Nanobody replacements against an HdeA family protein

The target is an HdeA family protein from Hyphomicrobiales, possibly a single domain of it. Its site is a mostly helical surface that mixes charged and nonpolar side chains.

Target sequence: MTGRFPKIALAAFAGLACALPAAAQDEPVINMQDIDCRTMLKMGGDEQAYTLLYFHGYVSGTKADMVFNGPAFREATDKIMDFCIDNPSAALMEGFEKNR

Starting binder, a 118-residue nanobody: QVQLVQSGGGLVQAGGSLRLSCAASVRVSDLLYVGWYRQAPGKQRELVADIFPKGDTDYADSGKGRFTISRDNAKNTVYLQMNRLKPEDTAVYYCHAILDYRTQESAWGQGTQVTVSS

In silico complex, binder last:
Amino acid sequence: MTGRFPKIALAAFAGLACALPAAAQDEPVINMQDIDCRTMLKMGGDEQAYTLLYFHGYVSGTKADMVFNGPAFREATDKIMDFCIDNPSAALMEGFEKNR
Amino acid sequence: QVQLVQSGGGLVQAGGSLRLSCAASVRVSDLLYVGWYRQAPGKQRELVADIFPKGDTDYADSGKGRFTISRDNAKNTVYLQMNRLKPEDTAVYYCHAILDYRTQESAWGQGTQVTVSS
């Protein structure tokens, strides 16, 4: 489709003068203990869902619980969201500890 | 669908004050989150202040001590009071509200320009 020559862009040499690497934008390394409710509540929908699912998976793992119970997870998630709305400065894990 | 209508803003001298308003199409007491954000030309949108239903607030360092977010249920409006304004506060300001996290029902206000002259 776009028959481009990536090597031709090198001949422009503008990259040598103008661009800094975006190293400060590397993929984040985050400790789950450092995620608070305020941060979770402000996440975009996909990120929020993945974060909540990751926490659910962690908690199920610590309990050696291999059963995926969709209705129970939905109910627990609703309670976790309510907890977080009321306690935005609390650790997200505290919401899971109280409702899983 | 939640609609947010902003008012306030404008041109002010450094050291002055402005109050931004964000009127909601639903009761503001039913909002699960309201945040004020700003975006200067060529910069990313950044959080300025937010407020949760039980009154918990947080402020970005850039406005801490100068800005106050508040909610007025009688007027169905959320405010951002901005004191001791600096030229660096020049930006378009937006309010953002979340009504329901499960359905992701939320809205952004239309934006209001704040210009602080030196």

The site includes target Arg38, Leu41, Lys42, Asp78, Met81, Ile85 and Asp86 in helices, and Pro88 in a loop. Numbering is sequential along each chain and follows no antibody scheme. All structures and binding changes here are computed, and none is confirmed by measurement.

Each mutant is made from and compared with the reference, the best design so far. Replacements carry forward only when a mutant becomes the reference.

1. Q: Is threonine 57 to glutamate bad news for binding? A: No, the predicted news is neutral. Either residue at this CDR2 position only grazes target Arg38, so the added negative charge seems poorly placed to help.

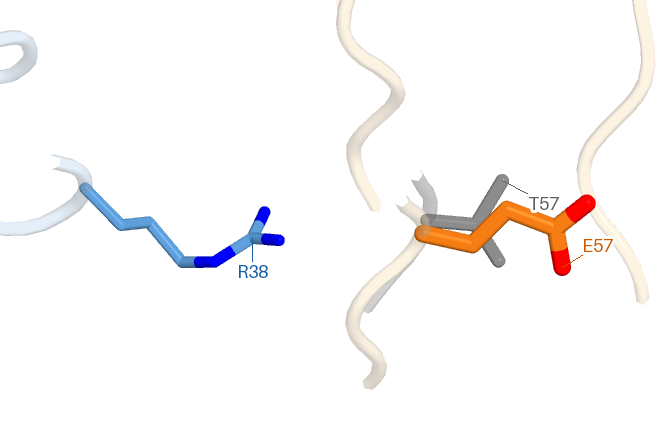
Threonine 57 to glutamate near target Arg38, with the old side chain gray, the new one orange and the target blue. These views use one predicted model apiece and draw its polar contacts as dashes; only those that persist from model to model count as bonds in the text.

2. Q: With aspartate 58 to tyrosine, does the binder become less sticky? A: No, it is predicted to be about equally sticky. Both side chains rest against target Arg38 from CDR2, suggesting that this contact needs no negative charge.

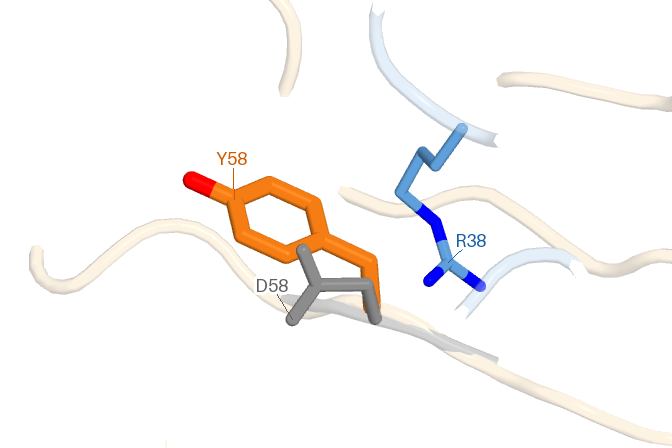
Aspartate 58 to tyrosine, with target Arg38.

3. Q: What happens to affinity with isoleucine 98 to valine? A: Predicted affinity rises, and this mutant becomes the reference. In CDR3, isoleucine brushes target Leu41, while the smaller valine has no lasting target contact. The contacts do not explain the gain.

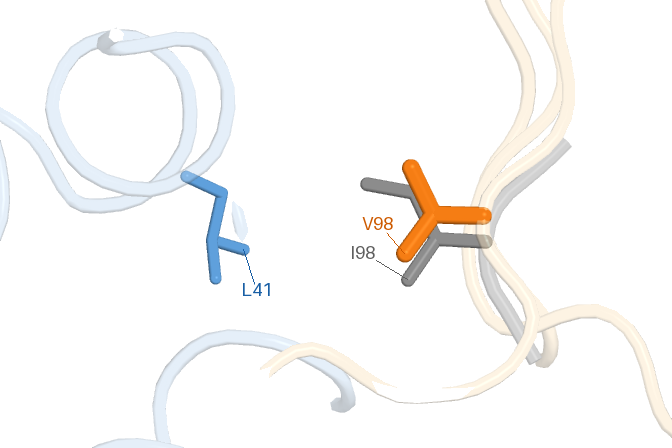
Isoleucine 98 to valine, with target Leu41.

4. Q: Are lysine 54 to arginine, aspartate 58 to glutamine and arginine 102 to histidine bad news together? A: Yes, predicted binding suffers. In CDR2, Arg54 touches target Asp86 without lysine's salt bridge, and Gln58 stays against target Arg38. In CDR3, His102 hardly reaches target Asp78, where arginine rested. The pose shifts, binder Tyr101 leaves target Leu41, and binder Gln104 hydrogen-bonds to the backbone of target Gly45. Weaker charge pairing may contribute, but no replacement is isolated.

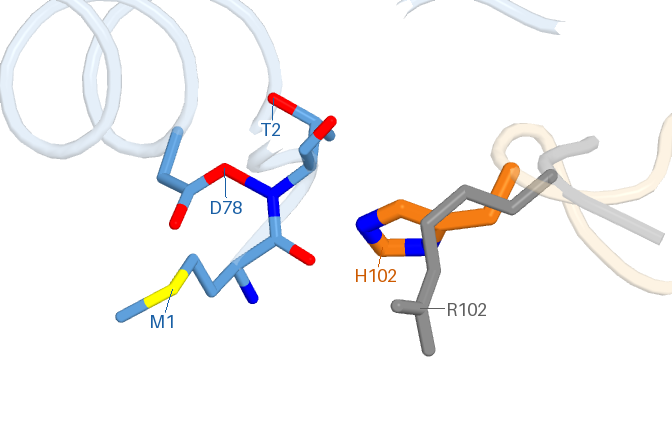
Arginine 102 to histidine, with target Met1, Thr2 and Asp78 and the old binder laid onto the new pose.

5. Q: With aspartate 56 to tryptophan, aspartate 58 to tyrosine and arginine 102 to histidine, is the binder less sticky? A: Yes, it is modelled as less sticky. In CDR2, Trp56 lies against target Arg38, Pro88 and Ser89 but lacks aspartate's salt bridge to Arg38 and hydrogen bond to Ser89, a plausible cost. Binder Tyr58 still meets Arg38, and binder His102 hydrogen-bonds to target Asp78. Binder Tyr33 and Tyr37 gain hydrogen bonds, while binder Tyr101 loses target Leu41.

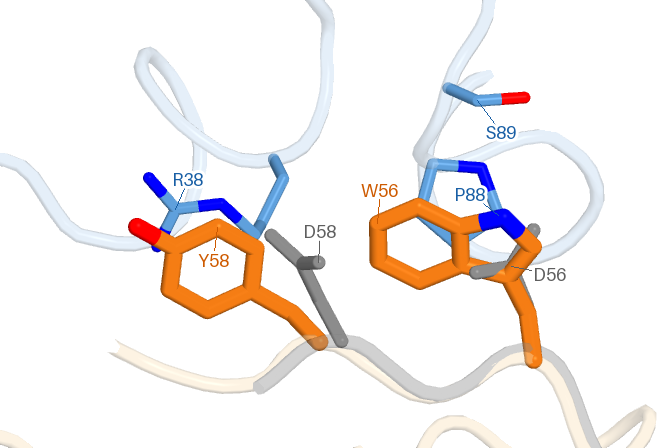
Aspartate 56 to tryptophan and aspartate 58 to tyrosine, with target Arg38, Pro88 and Ser89.

6. Q: What happens to affinity with lysine 54 to glycine and glutamine 104 to arginine? A: Computed affinity falls sharply. Glycine has no side chain to keep lysine's packing and salt bridge with target Asp86. In CDR3, Arg104 settles against target Gly45, which glutamine only skims. Losing Asp86 is a likely cost, though either replacement could be responsible.

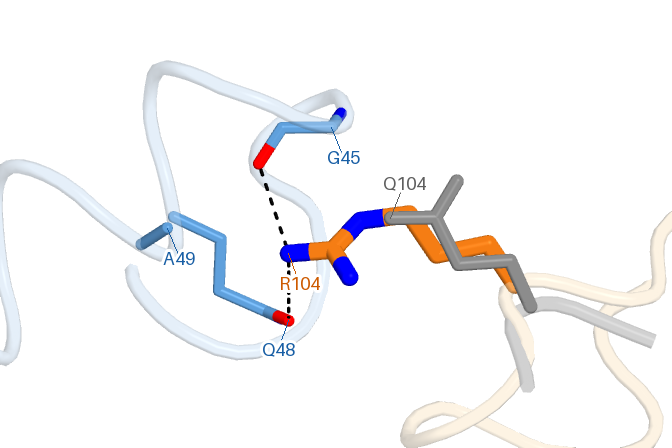
Glutamine 104 to arginine, with target Gly45, Gln48 and Ala49.

7. Q: Are leucine 32 to asparagine and tyrosine 101 to tryptophan bad news for binding? A: No, good news: predicted binding rises, making this the reference. Position 32 in CDR1 keeps its contact with target Ile85. The larger CDR3 ring keeps target Leu41 and Ile85 and trades Met81 for Lys42, to which binder Tyr33 now hydrogen-bonds. A broader ring may cover this nonpolar patch better, but the pair is tested together.

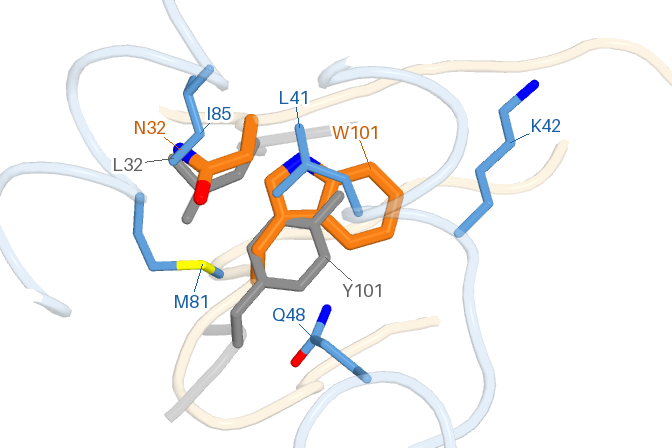
Tyrosine 101 to tryptophan and leucine 32 to asparagine, with target Leu41, Lys42, Met81 and Ile85.

8. Q: With aspartate 56 to leucine, does the binder become less sticky? A: Yes, far less sticky by prediction. Leucine still touches target Pro88 but cannot form the salt bridge to target Arg38 or the hydrogen bond to target Ser89. Since the two side chains are similar in size, the polar bonds appear to be what matters.

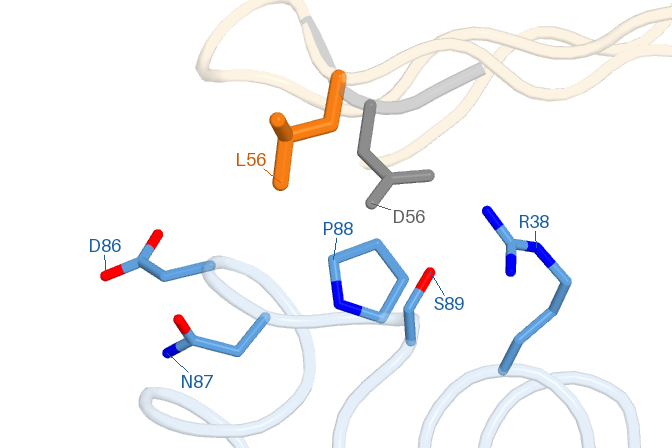
Aspartate 56 to leucine, with target Arg38, Pro88 and Ser89.

9. Q: What happens to affinity with valine 34 to alanine, proline 53 to isoleucine and aspartate 58 to leucine? A: Predicted affinity holds about steady. Position 34 in CDR1 has no stable target contact either way. In CDR2, Ile53 only brushes target Ile85 and Asp86, whereas proline sits against Ile85, and Leu58 keeps target Arg38. Binder Arg102 loses a hydrogen bond to the backbone of target Asp78.

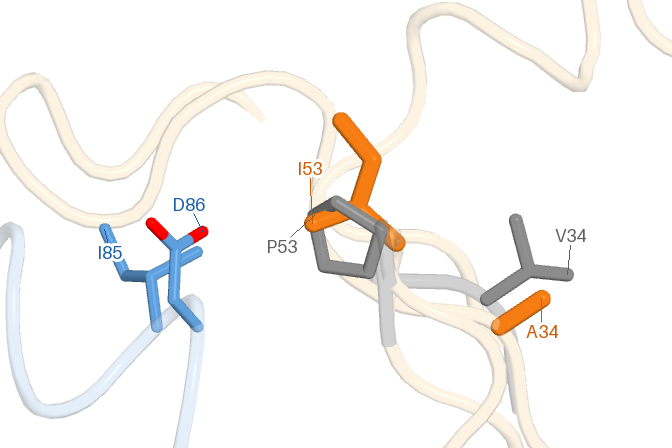
Proline 53 to isoleucine and valine 34 to alanine, with target Ile85 and Asp86.

10. Q: Are threonine 57 to glutamate and valine 98 to leucine bad news? A: No, modelled binding is about the same. Binder position 57 still grazes target Arg38, and 98 still lacks a steady contact. Binder Trp101 trades target Leu41 and Lys42 for Asp78 and Met81, binder Asp50 gains packing with Arg38, and binder Tyr33 loses its bond to Lys42. These changes may cancel.

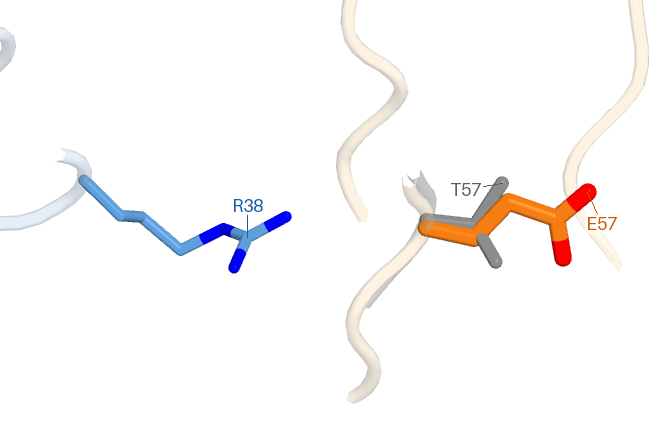
Threonine 57 to glutamate, with target Arg38.

11. Q: With aspartate 50 to asparagine and aspartate 56 to tryptophan, is the binder less sticky? A: Yes, it is predicted to be much less sticky. No reliable pose emerges, so the new contacts are unknown. In the reference, both CDR2 aspartates form salt bridges with target Arg38, and Asp50 also with target Lys42. Removing both charges probably removes an anchor.

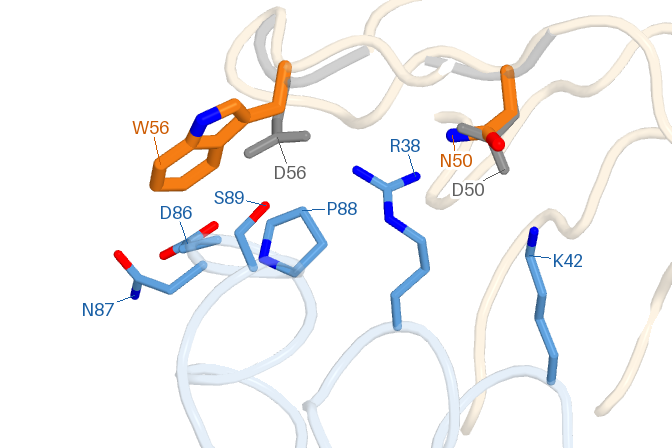
Aspartate 56 to tryptophan and aspartate 50 to asparagine, laid onto the earlier design's pose, with target Arg38, Lys42, Pro88 and Ser89.

12. Q: What happens to affinity with proline 53 to isoleucine, threonine 57 to glutamate and valine 98 to leucine? A: Predicted affinity rises, and this becomes the reference. Binder Ile53 meets target Ile85 as proline does, and contacts at binder positions 57 and 98 are unchanged. Binder Phe52 gains Ile85, and binder Trp101 trades target Leu41 for Asp78 and Met81. The binder's Tyr33 hydrogen bond and Lys54 salt bridge disappear. Only Ile53 separates this from mutant 10, so it seems to help here, perhaps by adjusting nearby packing, although mutant 9 carries it without gain.

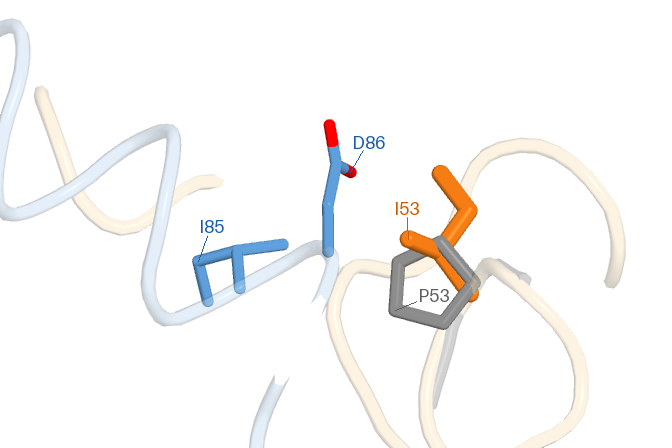
Proline 53 to isoleucine, with target Ile85 and Asp86.

13. Q: Are phenylalanine 52 to valine and aspartate 56 to glutamate bad news? A: Yes, predicted binding suffers greatly, and the binder cannot be placed with confidence. In the reference, the CDR2 ring spans target Arg38, Leu41, Lys42, Ile85 and Pro88, while binder Asp56 bonds to target Arg38 and Ser89. Valine may be too small, glutamate too long, or both.

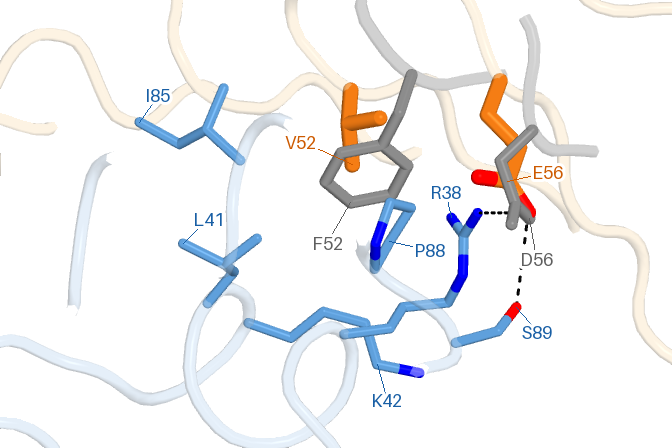
Phenylalanine 52 to valine and aspartate 56 to glutamate, with target Arg38, Leu41, Lys42, Ile85, Pro88 and Ser89.

14. Q: With asparagine 32 to aspartate, isoleucine 53 to leucine and tryptophan 101 to phenylalanine, is the binder less sticky? A: Yes, far less sticky as computed. Binder positions 32, 52 and 53 all lose target Ile85. Binder Phe101 touches target Leu41 and Ile85 but lacks tryptophan's hydrogen bond to target Asp82. New polar bonds from binder Lys54 and Arg102 apparently fail to compensate, and the blame cannot be divided.

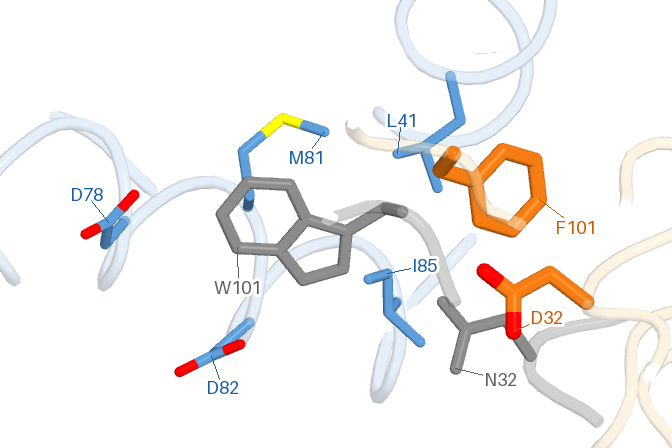
Tryptophan 101 to phenylalanine and asparagine 32 to aspartate, with target Leu41, Asp78, Met81, Asp82 and Ile85.

15. Q: What happens to affinity with phenylalanine 52 to threonine and tryptophan 101 to methionine? A: Expected affinity falls steeply. The binder takes a different pose, in which neither new side chain holds a target contact. The two rings, which both reach target Ile85, may together form the core of the interface.

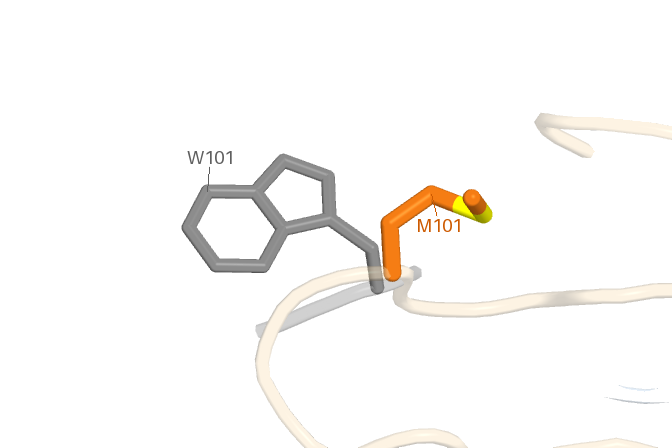
Tryptophan 101 to methionine, with the old binder laid onto the new pose.

16. Q: Is tryptophan 101 to tyrosine bad news for binding? A: Yes, predicted binding suffers. Tyrosine keeps target Met81, Ile85 and the Asp82 hydrogen bond, and bonds to the backbone of target Asp78. However, binder Phe52 and Ile53 both lose Ile85, suggesting that tryptophan also supports their fit.

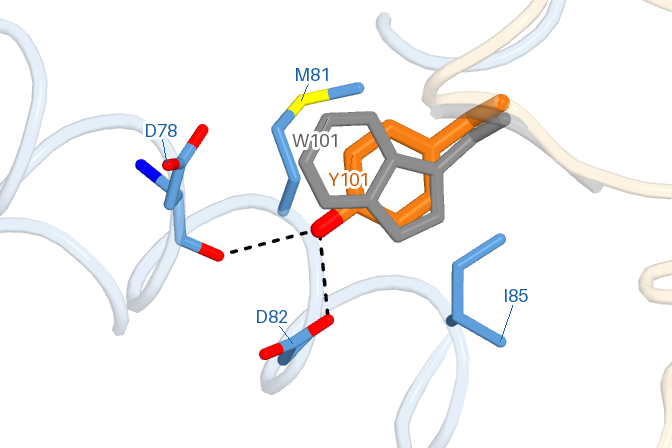
Tryptophan 101 to tyrosine, with target Asp78, Met81, Asp82 and Ile85 and the old binder laid onto the new pose.

The best design is mutant 12, predicted to bind far better than the start, with a confidently modelled interface. It carries Asn32, Ile53, Glu57, Leu98 and Trp101.

Final sequence: QVQLVQSGGGLVQAGGSLRLSCAASVRVSDLNYVGWYRQAPGKQRELVADIFIKGDEDYADSGKGRFTISRDNAKNTVYLQMNRLKPEDTAVYYCHALLDWRTQESAWGQGTQVTVSS

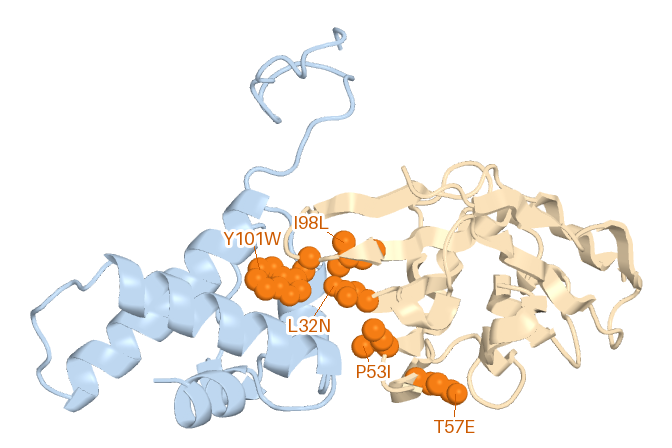
The whole final complex, with the target pale blue, the binder pale orange and side chains that differ from the start as orange spheres.

The predictions favor two aromatic rings flanked by charge pairs. Binder Phe52 and Trp101 cover the surface around target Ile85, joined by binder Asn32 and Ile53. Binder Asp50 and Asp56 offer short acidic side chains to target Arg38, with Asp50 also reaching target Lys42. Binder Lys54 and Arg102 meet target Asp86 and Asp82, respectively, while binder positions 57 and 58 appear tolerant. The clearest things to avoid in the binder are a nonpolar residue at 56 and a smaller ring at 101. Combined replacements also argue against shrinking 52, neutralizing 50 or 102, and removing the side chain at 54.